# Reading a nanobody interface, one replacement at a time

Our starting design is a nanobody that sits against a mostly helical patch of UDP-2,3-diacylglucosamine hydrolase from Haemophilus influenzae.

Target sequence: MKHSYFISDLHLSETQPELTALFVDFMQNLAPQAERLYILGDLFDFWIGDDEQSALIQQVKDLIKFVSDQGVQCYFQHGNRDFLIGERFSKETGAQLLPDYQLITLYDKKILLCHGDTLCIDDEAYQQFRRRVHQKWLQRLFLCLPLKVRVIIAEKIRAKSNQDKQAKSQEIMDVNQAFTAEKVQEFGVNLLIHGHTHREAIHQQEEFTRIVLGDWRKNYASILKMDESGEFGFIKD

Starting nanobody: QLQLVESGGGLVQAGGSMRLSCAASRNIEYINMGWHRQAPGKQRELVAKILLNIINYADSVKGRFTISRDNTKNTVYLQMNSLKVEDTAVYYCAAELLVLRKTYWGQGTQVTVSS

Backbone model:
């Protein structure tokens, strides 16, 4: 039976090798059997450019390439931590880059895909930050900096972001329900899949279903499976 | 499928040493590998487990047993030193896949510690 997987918010880093082990297990034992693999952002804890080199980065790229070489159609959508992933990553892995909002058709369902950060419009500080760092000229300027300088800037940005999150309420950092409904209606779908908020759930709302991908933790990988019959759910042990 | 074959068991005098091996049918580098044991009339209990560089031991074997692996041979080892009669059991190799949490077991190897 044909099936596809959706994941996001792995936040892979060299300081959390148990998450890498979960990713290796998934990419070696489950993903090669899928028709499609969608990675809806925040695959990495942080990304400073496609020219960055590390053992972790190479391992992740090799795993995605392996899955692509098995005939799985791999897709990557940017998150708030790895929005600088670009065409070199895409070429080296075979994963196709998706825009911030992507309409797909899978198993006779029309599905809207996004990372989820743009749905959190009540978090005005984050949305202002996002608008600034998504300016193409600023990204090009940043990518022209030596890697050592980019690392320093990224560490300062990460520290500031963690500090700001400590001051915010959970309601402000969640999706705005009215805005989300407007986006779903704009694309004419009844199924939305997103991550970012880390609150794994399937919400059966009146006019659409909203599926939230969870974050990965050392003992749990949040993986949504959809099969060709149209059934979907999170993989449980 | 993942197949596990234990070897190295047998009879040993108390205070002695023994090394168990578990050969896996595929790569084990990112699999949670472990040893369990079951004494007669008792439930199977964890002895040691290893994932990456993270090792855990049961309290009853700390300092006496060492778990290790050789990823090039797809083999996990249990070095058992200062063996006691209480260590007498059937020892099972276990492999737990991380995502599905499915556990594969070997057939077991008997370890008998005589006084």
């Amino acid at each position: 039976m044909k099936h596809s997987y959706f994941i996001s918010d792995l936040h892979l880093s060299e300081t959390q090798p148990e998450l890498t082990a979960l990713f290796v297990d998934f990419m070696q034992n489950l993903a090669p059997q899928a028709e499609r693999l969608y990675i809806l952002g925040d695959l990495f804890d942080f990304w400073i450019g496609d020219d960055e080199q590390s053992a972790l980065i190479q391992q992740v790229k090799d795993l995605i390439k392996f899955v692509s070489d098995q005939g799985v159609q791999c897709y990557f959508q940017h998150g708030n931590r790895d929005f600088l992933i670009g065409e070199r990553f895409s070429k080296e892995t075979g994963a196709q880059l998706l825009p911030d909002y992507q309409l797909i058709t899978l198993y006779d369902k029309k599905i809207l895909l996004c990372h989820g950060d743009t749905l959190c419009i009540d978090d005005e500080a984050y949305q202002q930050f996002r608008r600034r760092v998504h300016q193409k000229w600023l990204q090009r300027l940043f990518l022209c900096l030596p890697l050592k300088v980019r690392v320093i800037i990224a560490e300062k940005i990460r520290a500031k972001s963690n500090q700001d999150k400590q001051a915010k309420s959970q309601e402000i950092m969640d999706v705005n329900q009215a805005f989300t409904a407007e986006k779903v209606q704009e694309f004419g779908v009844n199924l939305l899949i997103h991550g970012h908020t880390h609150r794994e759930a399937i919400h059966q709302q009146e006019e659409f279903t909203r599926i939230v991908l969870g974050d990965w933790r050392k003992n749990y990988a949040s993986i949504l499976k959809m099969d060709e019959s149209g059934e979907f759910g999170f993989i449980k042990d | 499928q993942l197949q596990l074959v234990e070897s190295g068991g047998g009879l040993v005098q108390a205070g002695g040493s023994m090394r168990l091996s578990c050969a896996a049918s595929r790569n084990i580098e990112y699999i949670n590998m472990g040893w369990h044991r079951q004494a007669p009339g008792k439930q199977r209990e964890l002895v040691a487990k290893i994932l990456l560089n993270i090792i855990n031991y049961a309290d009853s074997v700390k300092g006496r047993f060492t778990i290790s692996r050789d990823n090039t041979k797809n083999t996990v080892y249990l070095q058992m030193n200062s063996l006691k009669v209480e260590d007498t059991a059937v020892y099972y190799c276990a492999a737990e896949l991380l995502v599905l949490r499915k556990t594969y077991w070997g057939q077991g190897t008997q370890v008998t510690v005589s006084s």

Numbering runs sequentially along each chain and follows no antibody scheme. All structures and outcomes here are computed predictions about the interface, untested by experiment.

In the binder's CDR1 loop, Arg26 hydrogen-bonds to target Asn29, while Tyr30 lies against target Ala21, Val24 and Gln59, hydrogen-bonding to the last. In CDR2, Leu52 and Ile54 rest on target Pro17 and Glu18. In CDR3, Leu98, Val99 and Leu100 cover target Ala21, Leu22, Phe26 and Leu30, and the first two make backbone hydrogen bonds to target Asp25. Binder Arg101 reaches target Asn219 and Asp237.

Each trial makes one replacement in the parent, the best binder so far.

## 1. Leu97 to Arg

What happens if we change Leu97 to Arg in CDR3? Predicted affinity is about the same. Leucine only grazes target Asp25 and Asn29, whereas arginine forms a salt bridge with the first and leans on the second. Neighbouring binder residues gain contacts with target Ile235 and Asp237 but lose one with Phe26. These shifts bring no net benefit, and the parent stays.

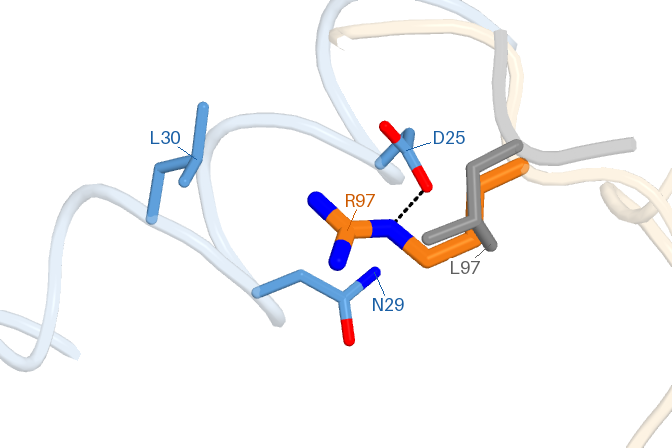
Leu97 to Arg, with the old side chain gray, the new one orange, and target Asp25, Asn29 and Leu30 blue. Only one of the repeated predictions is pictured each time, with dashes for its possible hydrogen bonds; a bond that most other predictions lack is treated as absent in the text.

## 2. Val99 to Ile

Does one extra carbon matter, taking Val99 to Ile in CDR3? The modelled interface improves. Isoleucine keeps valine's backbone hydrogen bond to target Asp25 and its packing against Asp25 and Phe26, and also reaches Leu22, Ala221 and Ile223. Filling this hydrophobic recess probably outweighs the loss of packing between binder Arg101 and target Asp237. This design becomes the parent.

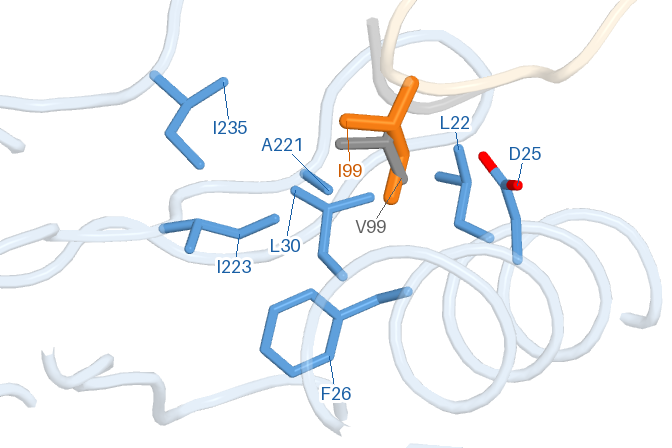
Val99 to Ile among target residues including Leu22, Asp25, Phe26, Ala221 and Ile223.

## 3. Ile54 to Pro

How does CDR2 respond to Ile54 to Pro? The replacement is predicted to impair binding severely. Isoleucine rests on target Glu18, but the proline variant cannot be placed reliably on the target. Proline restricts the backbone and lacks an amide hydrogen, so it may distort the loop. We keep isoleucine.

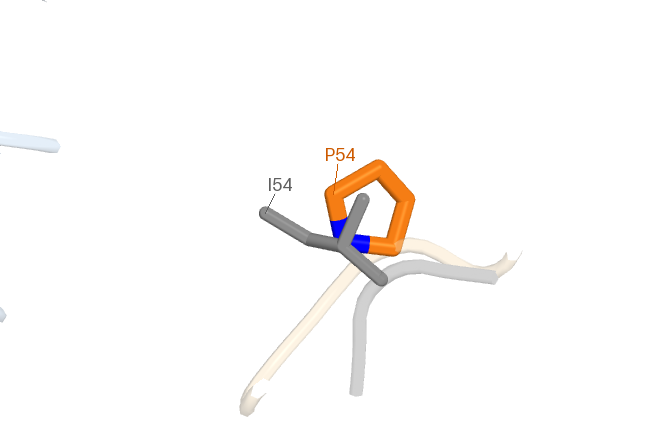
Ile54 to Pro, with the old binder superimposed on the new pose.

## 4. Leu52 to Arg

And Leu52 to Arg, in the same loop? Predicted affinity falls sharply. Leucine meets the nonpolar ring of target Pro17, a surface that offers a charged group little. That mismatch is a plausible cause, though arginine yields no trustworthy pose to inspect. Leucine stays.

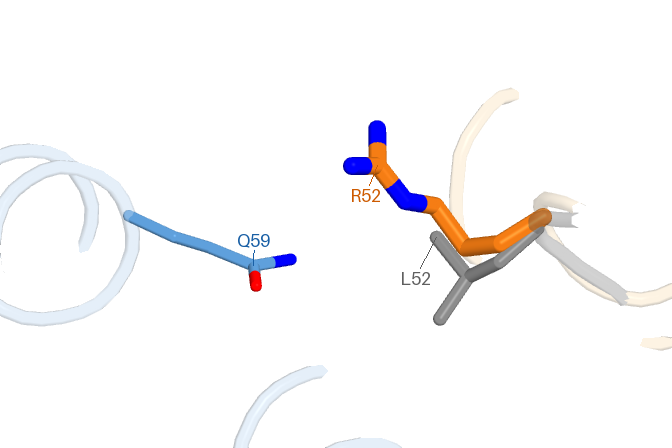
Leu52 to Arg with target Gln59, the old binder overlaid on the new pose.

## 5. Asn56 to Tyr

What does an aromatic ring do in CDR2, with Asn56 to Tyr? The design is about level with the parent by the score. Neither side chain makes lasting contact with the target, so the ring apparently has nothing to engage. The parent is unchanged.

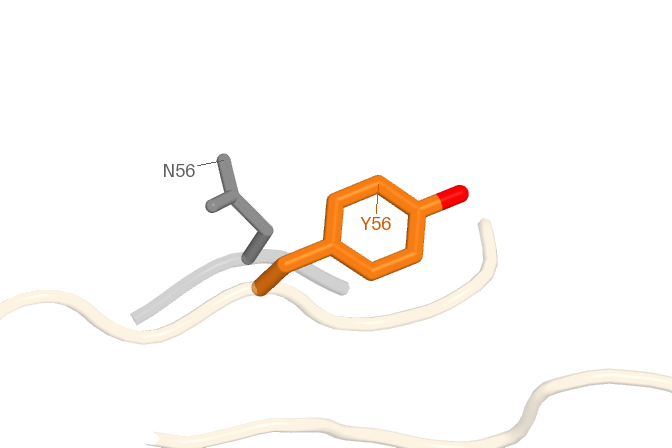
Asn56 to Tyr, with no target residue near enough to show.

## 6. Ile54 to Leu

Suppose we move a methyl branch, changing Ile54 to Leu? The modelled interface deteriorates. Leucine keeps the contact with target Glu18 and adds Pro17, but binder Leu52 loses its hold on that proline. The CDR1 hydrogen bonds to target Asn29 and Gln59 also disappear. New packing on target Gln28, Leu30 and Asp237 suggests that the binder has shifted, seemingly at a net cost. Isoleucine remains.

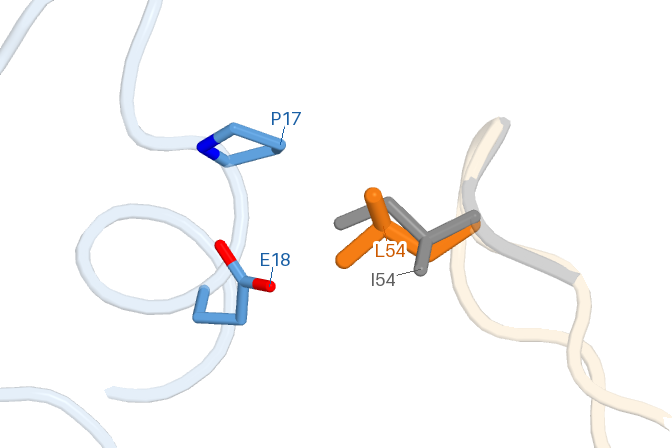
Ile54 to Leu beside target Pro17 and Glu18, the old binder overlaid on the new pose.

## 7. Leu98 to Phe

What would you expect from Leu98 to Phe in CDR3? It is predicted to destabilize the complex greatly. Leucine fits against target Ala21, Leu22 and Asp25 while its backbone hydrogen-bonds to Asp25. With phenylalanine, no convincing arrangement emerges, perhaps because the broad ring prevents such a close approach to the helix. We retain leucine.

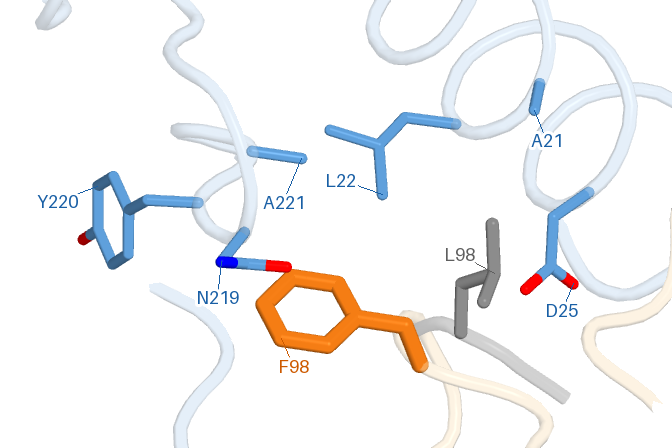
Leu98 to Phe with target Ala21, Leu22, Asp25, Asn219, Tyr220 and Ala221.

## 8. Leu100 to Val

What if we shorten a CDR3 side chain, Leu100 to Val? The result is far inferior by the score. Binder Leu100 touches target Leu30, and valine may be too short to preserve that hydrophobic contact. Its pose is too uncertain to confirm this, and the replacement is dropped.

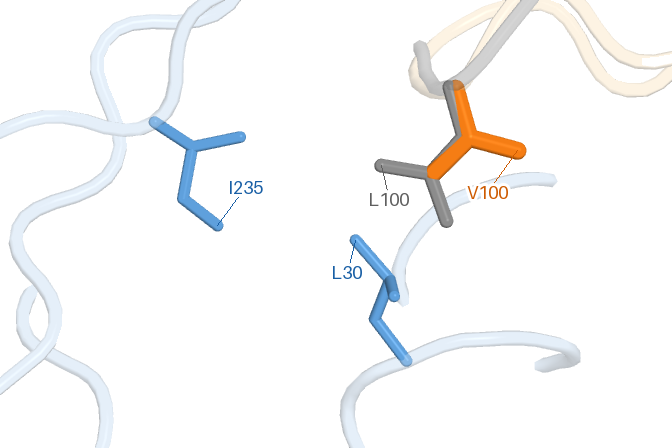
Leu100 to Val near target Leu30 and Ile235.

## 9. Leu100 to Trp

And if we enlarge it, Leu100 to Trp? Predicted affinity falls steeply. The parent's contact with target Leu30 gives way to a complex with no dependable geometry. Since smaller and larger hydrophobic residues both fare badly, this spot probably selects for shape as well as greasiness. Leucine stays.

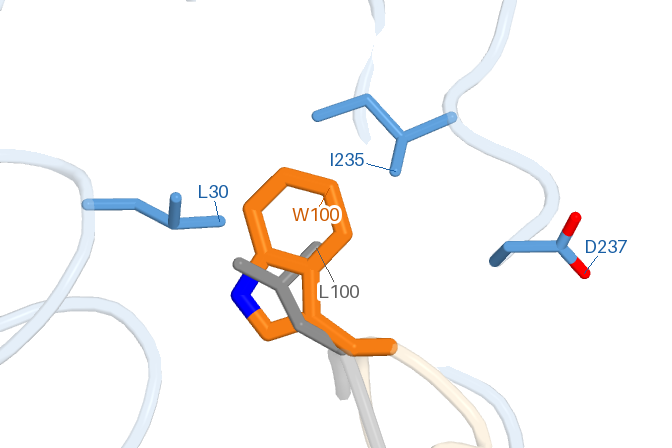
Leu100 to Trp near target Leu30, Ile235 and Asp237.

## 10. Tyr30 to Val

How does Tyr30 to Val play out in CDR1? The modelled interface deteriorates drastically. Tyrosine spreads across target Thr20, Ala21, Val24 and Gln59 and hydrogen-bonds to Gln59. Valine has neither that reach nor a hydroxyl, which may be why the variant finds no clear seat. We keep tyrosine.

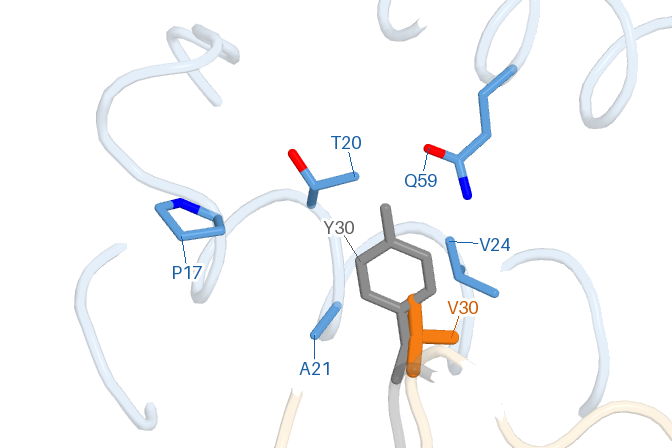
Tyr30 to Val with target Pro17, Thr20, Ala21, Val24 and Gln59.

## 11. Arg26 to Ser

What follows from Arg26 to Ser, also in CDR1? It is predicted to impair binding. Arginine hydrogen-bonds to target Asn29, while the shorter serine has no regular partner. Binder Tyr30 also trades target Gln59 for Gln28 and Leu63, and binder Leu52 leaves target Pro17. The cost may lie in this wider rearrangement. Arginine is retained.

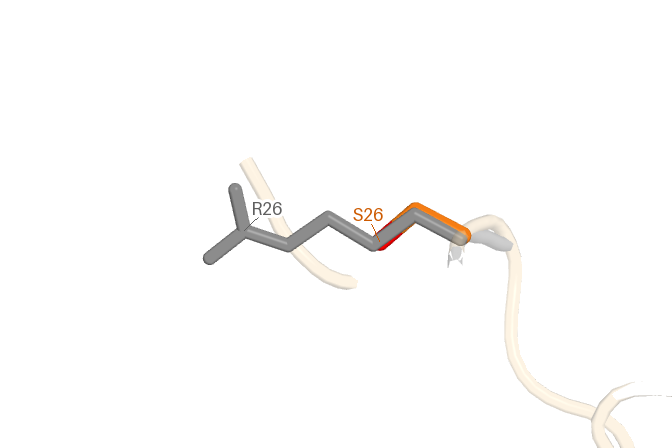
Arg26 to Ser, with the old binder superimposed on the new pose.

## 12. Arg101 to Tyr

What about exchanging charge for a ring in CDR3, Arg101 to Tyr? This is predicted to destabilize the complex severely. In the parent, arginine forms a salt bridge with Asp237 in a target loop. Neutral tyrosine cannot supply that pairing, a likely reason its placement is unresolved. The parent stands.

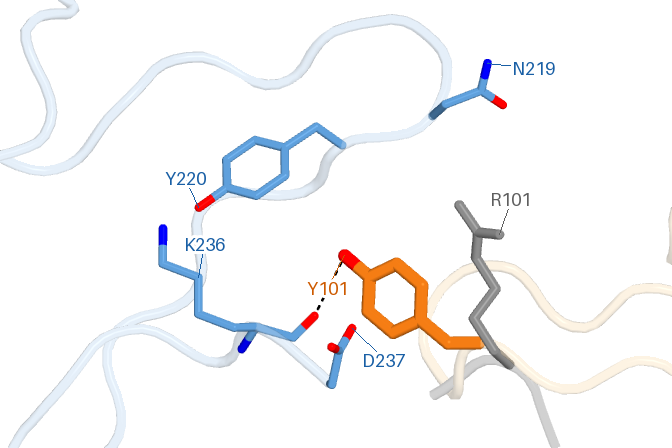
Arg101 to Tyr with target Asn219, Tyr220, Lys236 and Asp237.

## 13. Ile54 to Arg

How does a positive charge fare in CDR2, with Ile54 to Arg? Predicted affinity hardly moves. Where isoleucine packs against target Glu18, arginine forms a salt bridge. However, it also presses against the positive target Lys218, and binder Arg26 loses its hydrogen bond to target Asn29. The effects may cancel, and isoleucine stays.

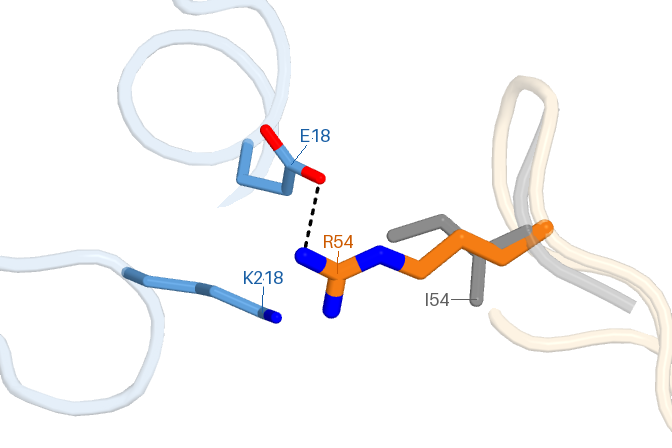
Ile54 to Arg with target Glu18 and Lys218.

## 14. Leu97 to Glu

What does a negative charge do in CDR3, with Leu97 to Glu? Predicted affinity rises. Leucine merely brushes target Asp25 and Asn29, whereas glutamate settles against Asn29. A polar side chain may suit that amide, but arginine also touches it without benefit, so the contacts do not fully explain the gain. Glu97 joins Ile99 in the parent.

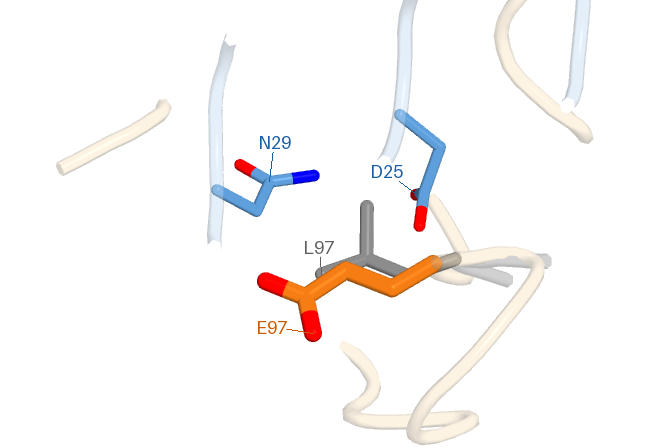
Leu97 to Glu beside target Asp25 and Asn29.

## 15. Asn32 to Leu

What comes of making CDR1 less polar, with Asn32 to Leu? The design is superior by the score. Neither residue touches the target consistently, so contacts offer no explanation. An effect on the binder's own loop packing is possible, but remains a guess. The replacement is carried forward.

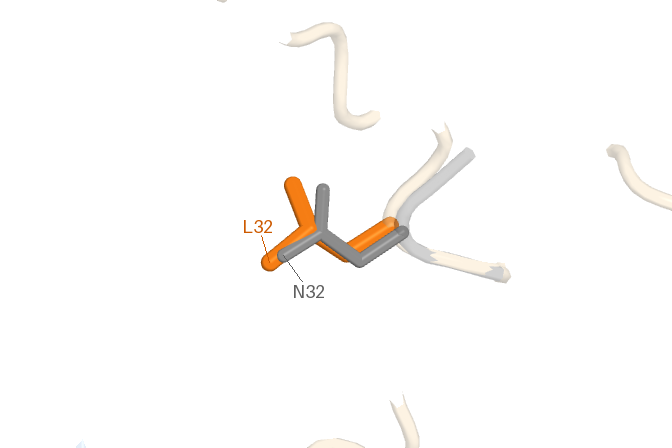
Asn32 to Leu, with no target residue near enough to show.

## What this target wants from a binder

The best design combines Val99 to Ile, Leu97 to Glu and Asn32 to Leu. It is far superior to the start by the score, and its interface is predicted with moderate confidence.

Final nanobody: QLQLVESGGGLVQAGGSMRLSCAASRNIEYILMGWHRQAPGKQRELVAKILLNIINYADSVKGRFTISRDNTKNTVYLQMNSLKVEDTAVYYCAAEELILRKTYWGQGTQVTVSS

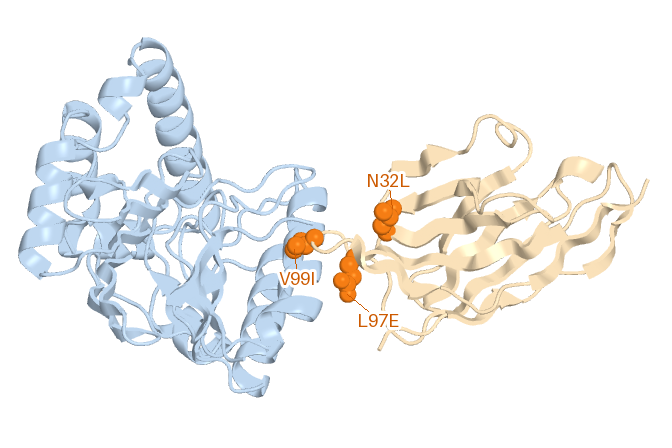
The final complex, with the target pale blue, the binder pale orange and the replaced side chains as orange spheres.

The predictions favor a closely fitted aliphatic stretch in CDR3. Binder Leu98 covers target Ala21 and Leu22, Ile99 reaches target Phe26, Ala221 and Ile223, and Leu100 meets target Leu30. Backbone hydrogen bonds tie this stretch to target Asp25.

Around that core, they favor binder Tyr30 for its ring and its hydrogen bond to target Gln59, nonpolar Leu52 against target Pro17, and positive Arg101 opposite target Asp237. Binder position 54 accepts isoleucine or arginine beside target Glu18. Glu97 and Leu32 are preferred in the binder for less evident reasons, as is Arg26 over serine, although its hydrogen bond is absent from the final interface.

The predictions argue against aromatic bulk at binder positions 98 and 100, valine at 30 or 100, arginine at 52, proline or leucine at 54, and tyrosine at 101. A new salt bridge alone is no assurance of better predicted binding, so judge each added contact alongside what shifts elsewhere.